Minibinder design against a DUF2314 domain-containing protein from Aquimarina sp. TRL1

The starting design was an 82-residue, mostly helical minibinder, modelled against a DUF2314 domain-containing protein from Aquimarina sp. TRL1. It rested its third and fourth helices on the target and threaded its C-terminal tail between two target strands. All structures and changes in binding described here came from computer prediction, and none was measured at the bench.

Target sequence: MKKILILISVLTLSCNQSKKSKVERENEPDVYNLQETDMEMNNAITKANETFNLFKETFQNDSVNKYYFSIKQKYDTPDGGNEHLWVGQIILNQSDYYGIIGNEPISTLKVKLGDTVRIDKKQISDWMIVDNSNGKVKGGYTIRVLRNRMSETERNQFDQNNGLIFEK

Starting binder sequence: MDELYREFSRLDKDSILALARRVMREYLENKDKSARERRRMMALFQNFFRAAYRAKPPLTKEERKEFIRLYSEMFPLWGIRF

Computed backbone of the complex, before any changes:
């Protein structure tokens, strides 16, 4: 009886630790583990791609740095999955967007925090524009999905700490 | 300070870094940062990076990483893994 109980406990602990919905790290943004069948998130990624012209128009017209710009980009992982990382400090050079990887990857071997990368339009999964004067957010479709999944307490804490306005 | 930051593109690499480091120190030492002030500082660092893209020699990865974590304080830069 004791040997059987020990085996059952070990197996259940291993199963419970094999996959977490969120990876929390000291001094790094959280990473959310999602299913490929997550329709709400897939719809957000589609929306980001359908609306990317708004990002481009806003960027090209921002001669006085009224806005902060970020793009999320997909990278393949060794296990056949993918990891999506934010690229900040966006510039336009000879019709290509470039930026700096702003997340330390947990899975992909393609890039690391601080790398300069070219934006590949086929790999865009989100974009975000923040009005520096008032905190209003354009885009951020994948962020809005994750924010809406937070508890009311977590969401209120997040909104207070960031001063960002995600209307509609 | 806004006029000086508009002129980042005129500075050599070492001057760009010295100015950016001073601005970051002043930001970090201010305990009562409003969301508006934090956003203003991120906009100023955007100008720094625009100038730094053309710096000679280029910024090292460690020099870039020095400033990246400020953005995680301001923006929900969550990663996603499928």

In the tail, binder residues G79 to F82 formed a short strand, hydrogen bonded to the target's backbone at D30, Y32 and L34 on one side and N82 and H84 on the other. Just before it, the binder's F75, P76, L77 and W78 lay against a largely hydrophobic surface that included the target's W86, V130, I143, F158 and L164. Helix 4 set the binder's I68 against the target's I100, G102 and L113, while helix 3 made more polar contacts around the target's N65, N132 and G163.

The first step combined D2→Q + M42→R + E73→M, and its predicted effect was positive. Binder M42, in helix 3, had made no lasting contact, whereas arginine lay against the target's Y68 and hydrogen bonded to the backbone of N162 and G163. Its long, hydrogen-donating side chain is well suited to reaching backbone carbonyls. In helix 4, E73 had only grazed the target's N162, but methionine settled against N27, E28 and P29, also removing a negative charge near that acidic loop. Q2, in helix 1, merely brushed the target's V64. The new contacts pointed to positions 42 and 73, though no replacement was tested alone. All three were carried forward.

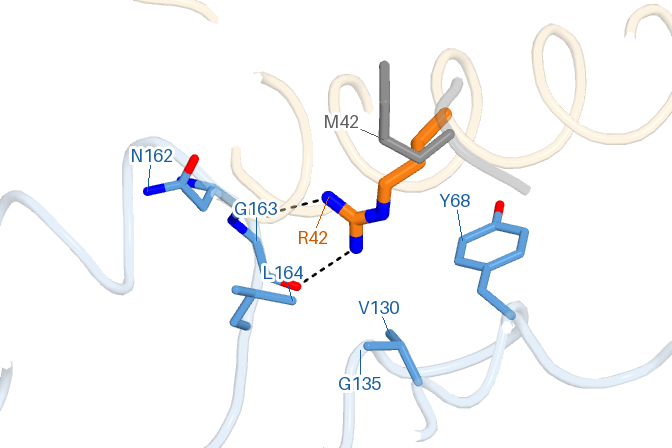
M42→R near the target's Y68, N162 and G163, with the old binder laid onto the new pose, the old side chain in gray, the new one in orange and target residues in blue. Here and below, any dashes link polar atoms that lie close in one sampled model; the text counts only contacts that most of the models share.

Next came S72→Q, which had a strongly negative predicted effect. This helix 4 serine touched the target's P29 and hydrogen bonded to the backbone of G102. Glutamine kept both interactions and pressed more closely on G102, so the contacts did not explain a loss of this size. One possibility was that a longer side chain crowded the spot where the helix met these two target loops. Serine stayed.

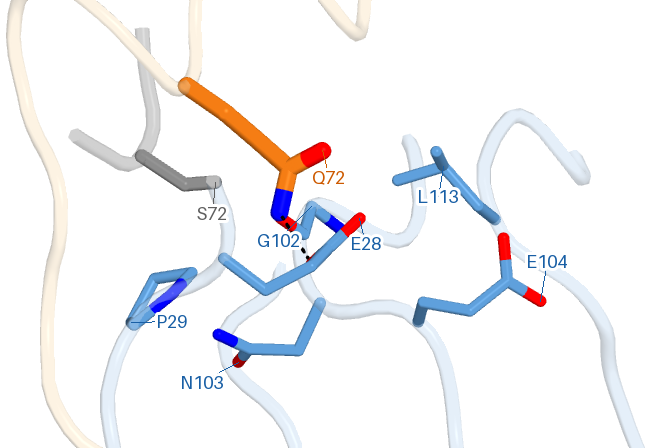
S72→Q beside the target's P29, G102 and N103.

With F49→V, the predicted effect was neutral. The phenylalanine in helix 3 had rested on the target's Q89, which the shorter valine hardly reached. Giving up the ring at no evident cost suggested that this contact contributed little. The replacement was not adopted.

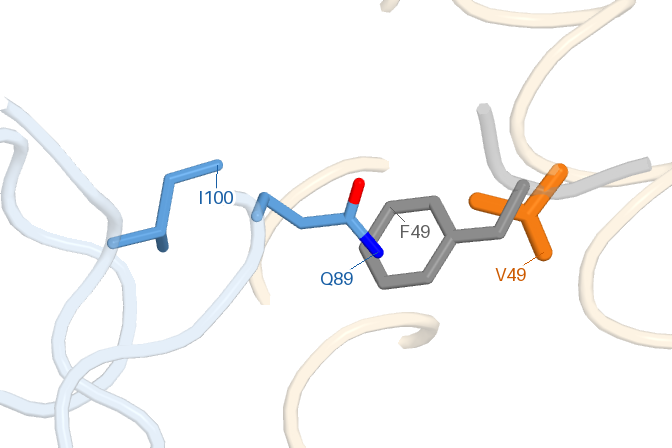
F49→V next to the target's Q89 and I100.

The pair I68→M + M74→Q also left predicted binding about where it was. Binder I68 sat against the target's G88, I100, I101, G102 and L113. Methionine held on to I100 and G102 and reached Q89, but lost the rest, suggesting that another nonpolar side chain could serve here without the same fit. Binder position 74, also in helix 4, only skimmed the target's N162 with either residue. Neither replacement was kept.

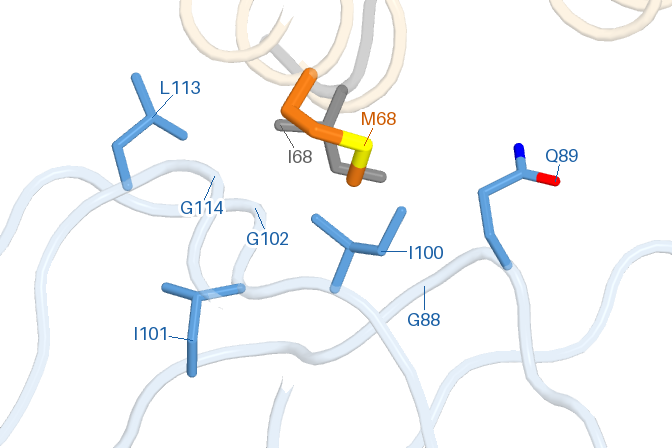
I68→M among the target's G88, Q89, I100, G102 and L113.

For R39→T + F75→V, the predicted effect was negative. In helix 3, R39 had lain along the target's N134 and G163, and threonine still touched N134 while hydrogen bonding to the G163 backbone. In the loop after helix 4, F75 had contacted the target's Y68 and V130, while valine contacted M128 and V130. Both new side chains were shorter and branched close to the backbone, so they may have covered the surface less well, but their effects could not be separated. The pair was dropped.

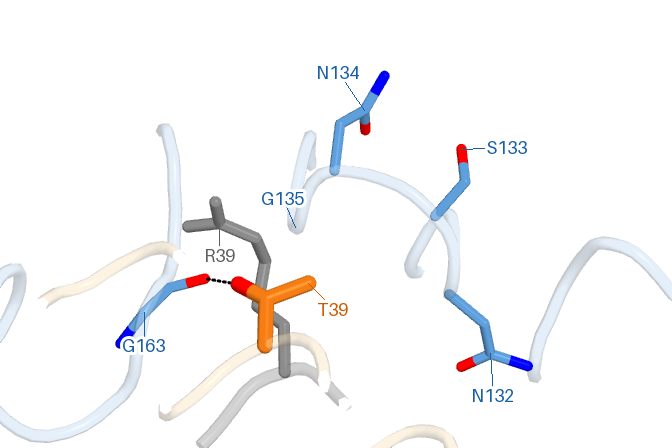
R39→T by the target's N132, N134 and G163.

The step K65→R + I80→M came out neutral in the prediction. Like the lysine before it in helix 4, R65 leaned on the target's L113, and it added a hydrogen bond to that residue's backbone and a salt bridge to E104. In the binder's strand, M80 preserved isoleucine's contacts with the target's L34, M41, H84 and T142 and extended to K72. The added contacts brought no net advantage, and the best design so far was unchanged.

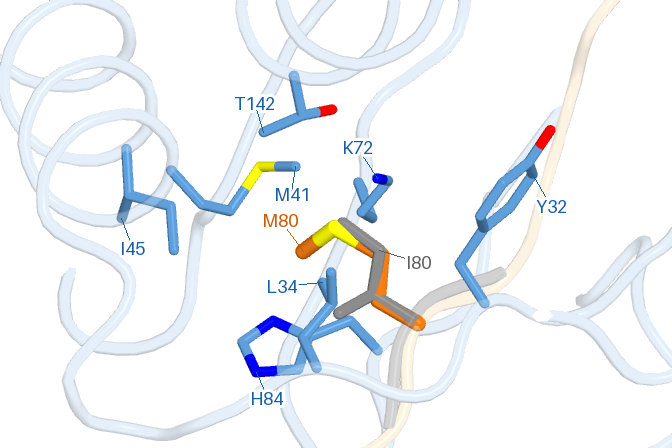
I80→M among the target's L34, M41, K72, H84 and T142.

P57→L + R81→P had a large negative predicted effect. The variant could not be placed on the target with confidence, so its contacts could not be read. Binder P57 lay in a loop with no persistent target contact, but R81 paired its backbone with the target's Y32 and L34, hydrogen bonded to N33 and S107, and touched I106. Proline has no backbone NH to donate and fits poorly within a paired strand, making R81→P the likelier cause, although P57→L could have disturbed the binder's own fold. Both were discarded.

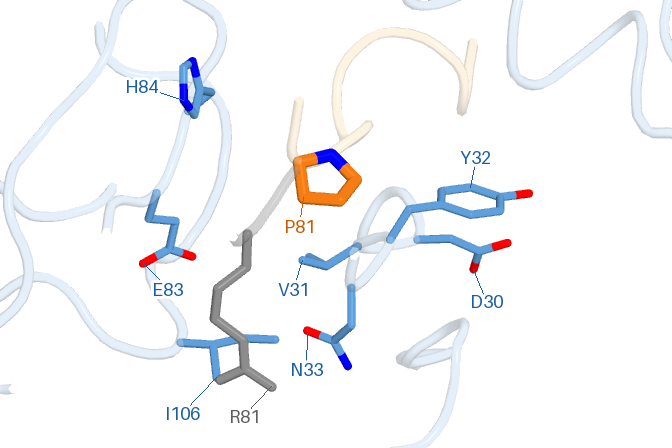
R81→P near the target's Y32, N33 and I106, with the variant laid onto the earlier design's pose.

The single replacement F75→L gave a positive predicted effect. Leucine kept the contact with the target's V130 and exchanged Y68 for L164, while the neighbouring binder residue P76 gained contacts with the target's I143 and L164. A side chain less bulky than phenylalanine may have let the loop settle more snugly into this hydrophobic patch. Valine, tried earlier alongside R39→T, had not picked up L164 and may have been too short. L75 became part of the best design so far.

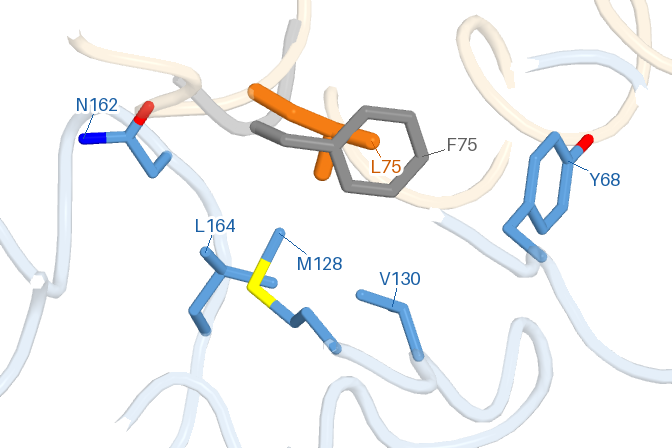
F75→L near the target's Y68, V130 and L164.

When Y5→F + I68→E was tried, the predicted effect was strongly negative. Binder Y5, in helix 1, had only a marginal contact with the target's N65, and phenylalanine had no regular contact at all. Glutamate at binder position 68 lost the whole patch around the target's I100 and L113 and touched the target's Y68 instead, as the binder moved to a different position. Burying a carboxylate against nonpolar side chains is costly, which would explain why this step fared so differently from the one with methionine here, though Y5→F could not be ruled out. Neither was retained.

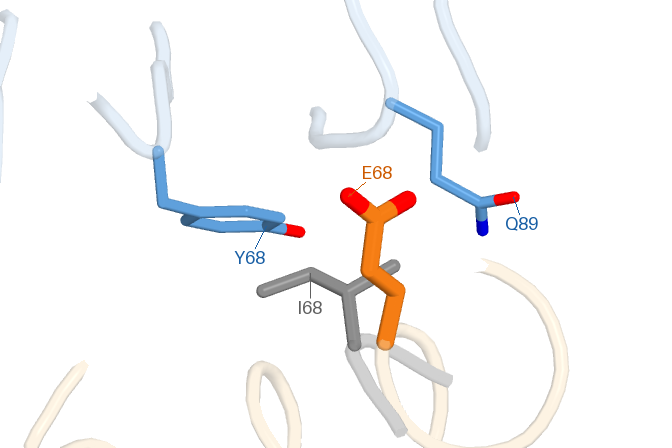
I68→E with the target's Y68 and Q89, the old binder laid onto the new pose.

Y71→H + I80→M followed, with a positive predicted effect. In helix 4, Y71 had touched the target's Y68 and hydrogen bonded to S70, and the smaller histidine kept only the Y68 contact. M80 again reached the target's K72 while preserving the contacts and backbone pairing of isoleucine. Since I80→M had been part of a neutral step with K65→R, the gain might have come from histidine, or from methionine in its new context. The contacts did not settle this. Both replacements were carried forward.

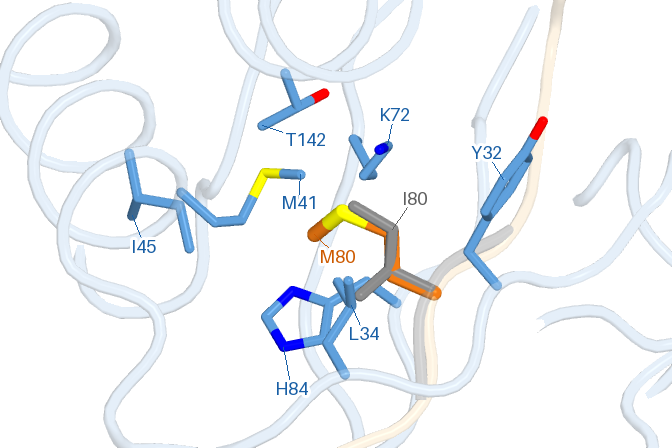
I80→M with the target's L34, M41, K72 and H84 around it.

The predicted effect of R39→Q + L77→P + F82→P was sharply negative, and no reliable binding arrangement emerged. Binder R39 had by then spanned the target's N132, N134, G135 and G163. L77 had rested on the target's W86 and made a backbone hydrogen bond to N103, while F82 had contacted L34, Q35, E36, I45 and H84 and paired its backbone with the target's N82. Prolines at these tail positions would remove backbone donors and much hydrophobic surface, a plausible cause, although the share of each replacement was unknown. None was kept.

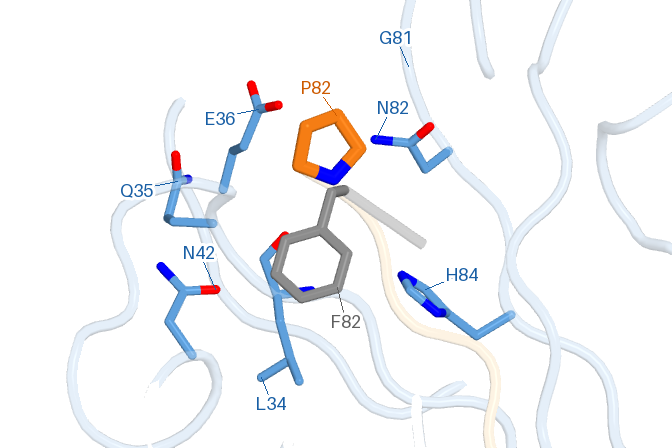
F82→P near the target's L34, Q35, E36, N82 and H84.

For S34→V + A35→I + R39→F, the prediction showed a large negative effect. Binder S34, in the loop before helix 3, had just grazed the target's Q160, and valine lost even that. I35 made fuller contact with the target's Q160 and G163 than alanine had. F39 stayed against N134, G135 and G163 but lost N132, and the binder's R42 also lost its hydrogen bond to N132. These greasy side chains probably suited the polar, asparagine-rich surface poorly, though no single one could be blamed. The step was set aside.

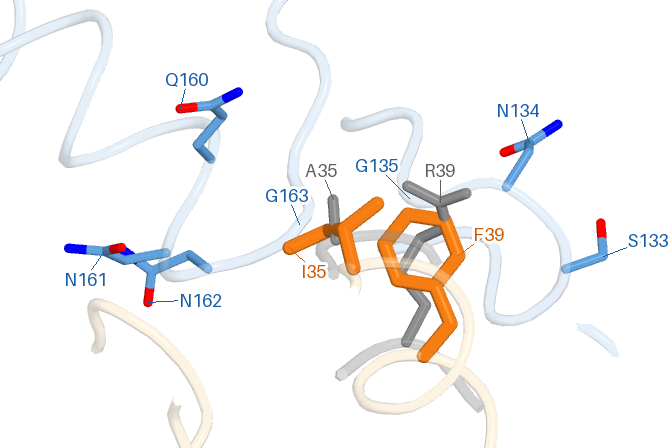
R39→F and A35→I facing the target's N134, G135, Q160 and G163.

On its own, R81→N had a negative predicted effect. Asparagine maintained the backbone pairing with the target's Y32 and L34, the hydrogen bonds to N33 and S107, and the contact with I106, so the contacts offered little explanation. Its weaker preference for strand conformations, or the loss of positive charge near the target's E83, may have mattered. Arginine remained.

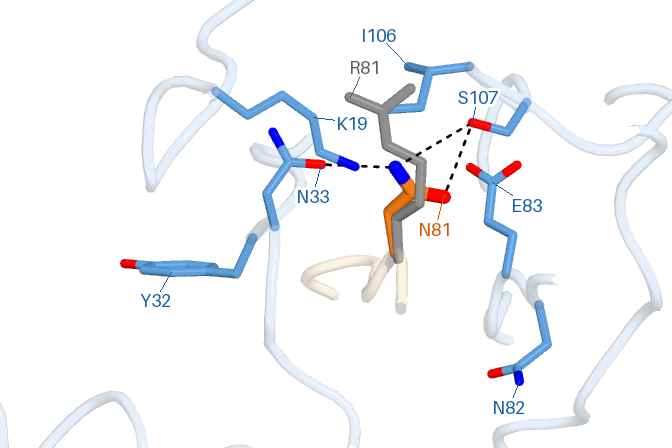
R81→N beside the target's Y32, N33, E83, I106 and S107.

R64→F was tried next, and the predicted effect was negative. Both side chains at this helix 4 position touched the target's I100, but with phenylalanine the binder's I68 lost contact with the target's G88 and I101, and the binder's R50 left N65. The rigid ring may have nudged the helix away from its seat. The replacement was not taken up.

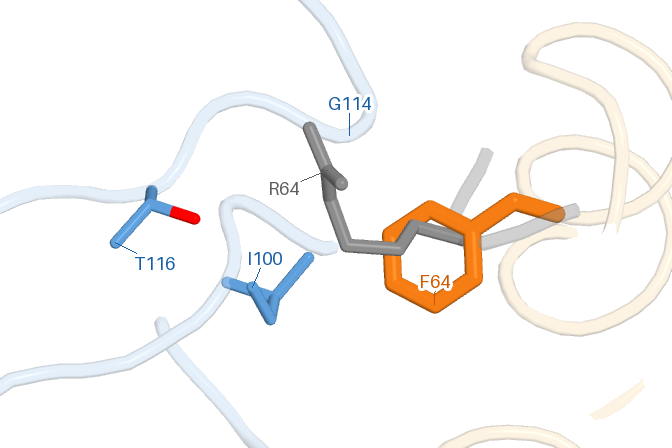
R64→F near the target's I100, G114 and T116.

A35→E + P76→E produced a strongly negative predicted effect. E35, in helix 3, leaned on the target's Q160, which alanine had scarcely reached. Binder P76 had nestled against the target's I143, F158, N162 and L164, and glutamate kept only F158 and N162. The binder shifted, and its R39, R42 and A43 all lost contact with the target's N132. A charge in the hydrophobic patch, together with the loss of proline's hold on the loop shape, seemed the likelier cause, though it was not isolated. Both replacements were left out.

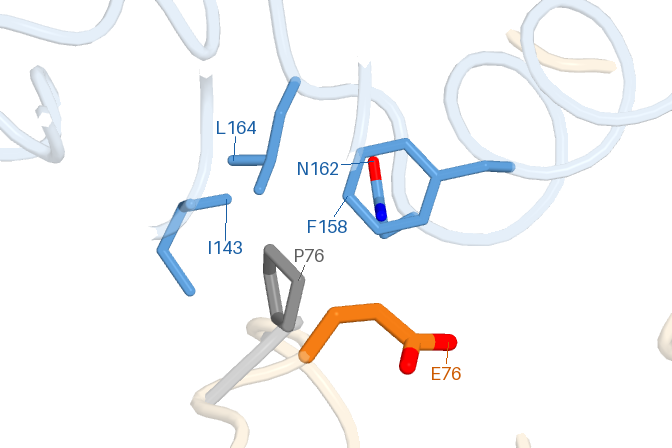
P76→E by the target's I143, F158, N162 and L164.

The best design overall carried D2→Q + M42→R + Y71→H + E73→M + F75→L + I80→M. Relative to the start, the predicted effect on binding was strongly positive, and the interface was modelled with confidence.

Final binder sequence: MQELYREFSRLDKDSILALARRVMREYLENKDKSARERRRMRALFQNFFRAAYRAKPPLTKEERKEFIRLHSMMLPLWGMRF

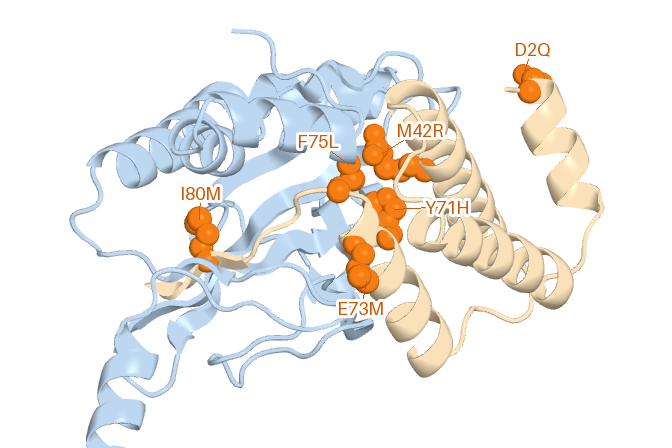
The final complex, with the target in pale blue, the binder in pale orange and the side chains that differ from the start as orange spheres.

The predictions favored a binder whose tail ran as a paired strand between the target's D30–L34 and N82–H84 segments, with methionine or isoleucine at binder position 80, arginine at 81 and phenylalanine at 82. Ahead of that strand, the hydrophobic surface was best served by L75, which outdid phenylalanine, followed by P76, L77 and the extensively engaged W78, which was never varied. In helix 4, the predictions favored a nonpolar residue at 68, the small serine at 72 and arginine over phenylalanine at 64. H71, M73 and the hydrogen-bonding R42 of helix 3 each arrived in a favorable combination, and every step that replaced R39 fared worse, though always with other changes. The choices to avoid, inferred mostly from combined replacements, were proline at 77, 81 or 82, acidic side chains at 68 or 76, and bulky hydrophobic residues facing the target's polar surface around N132, N134 and Q160.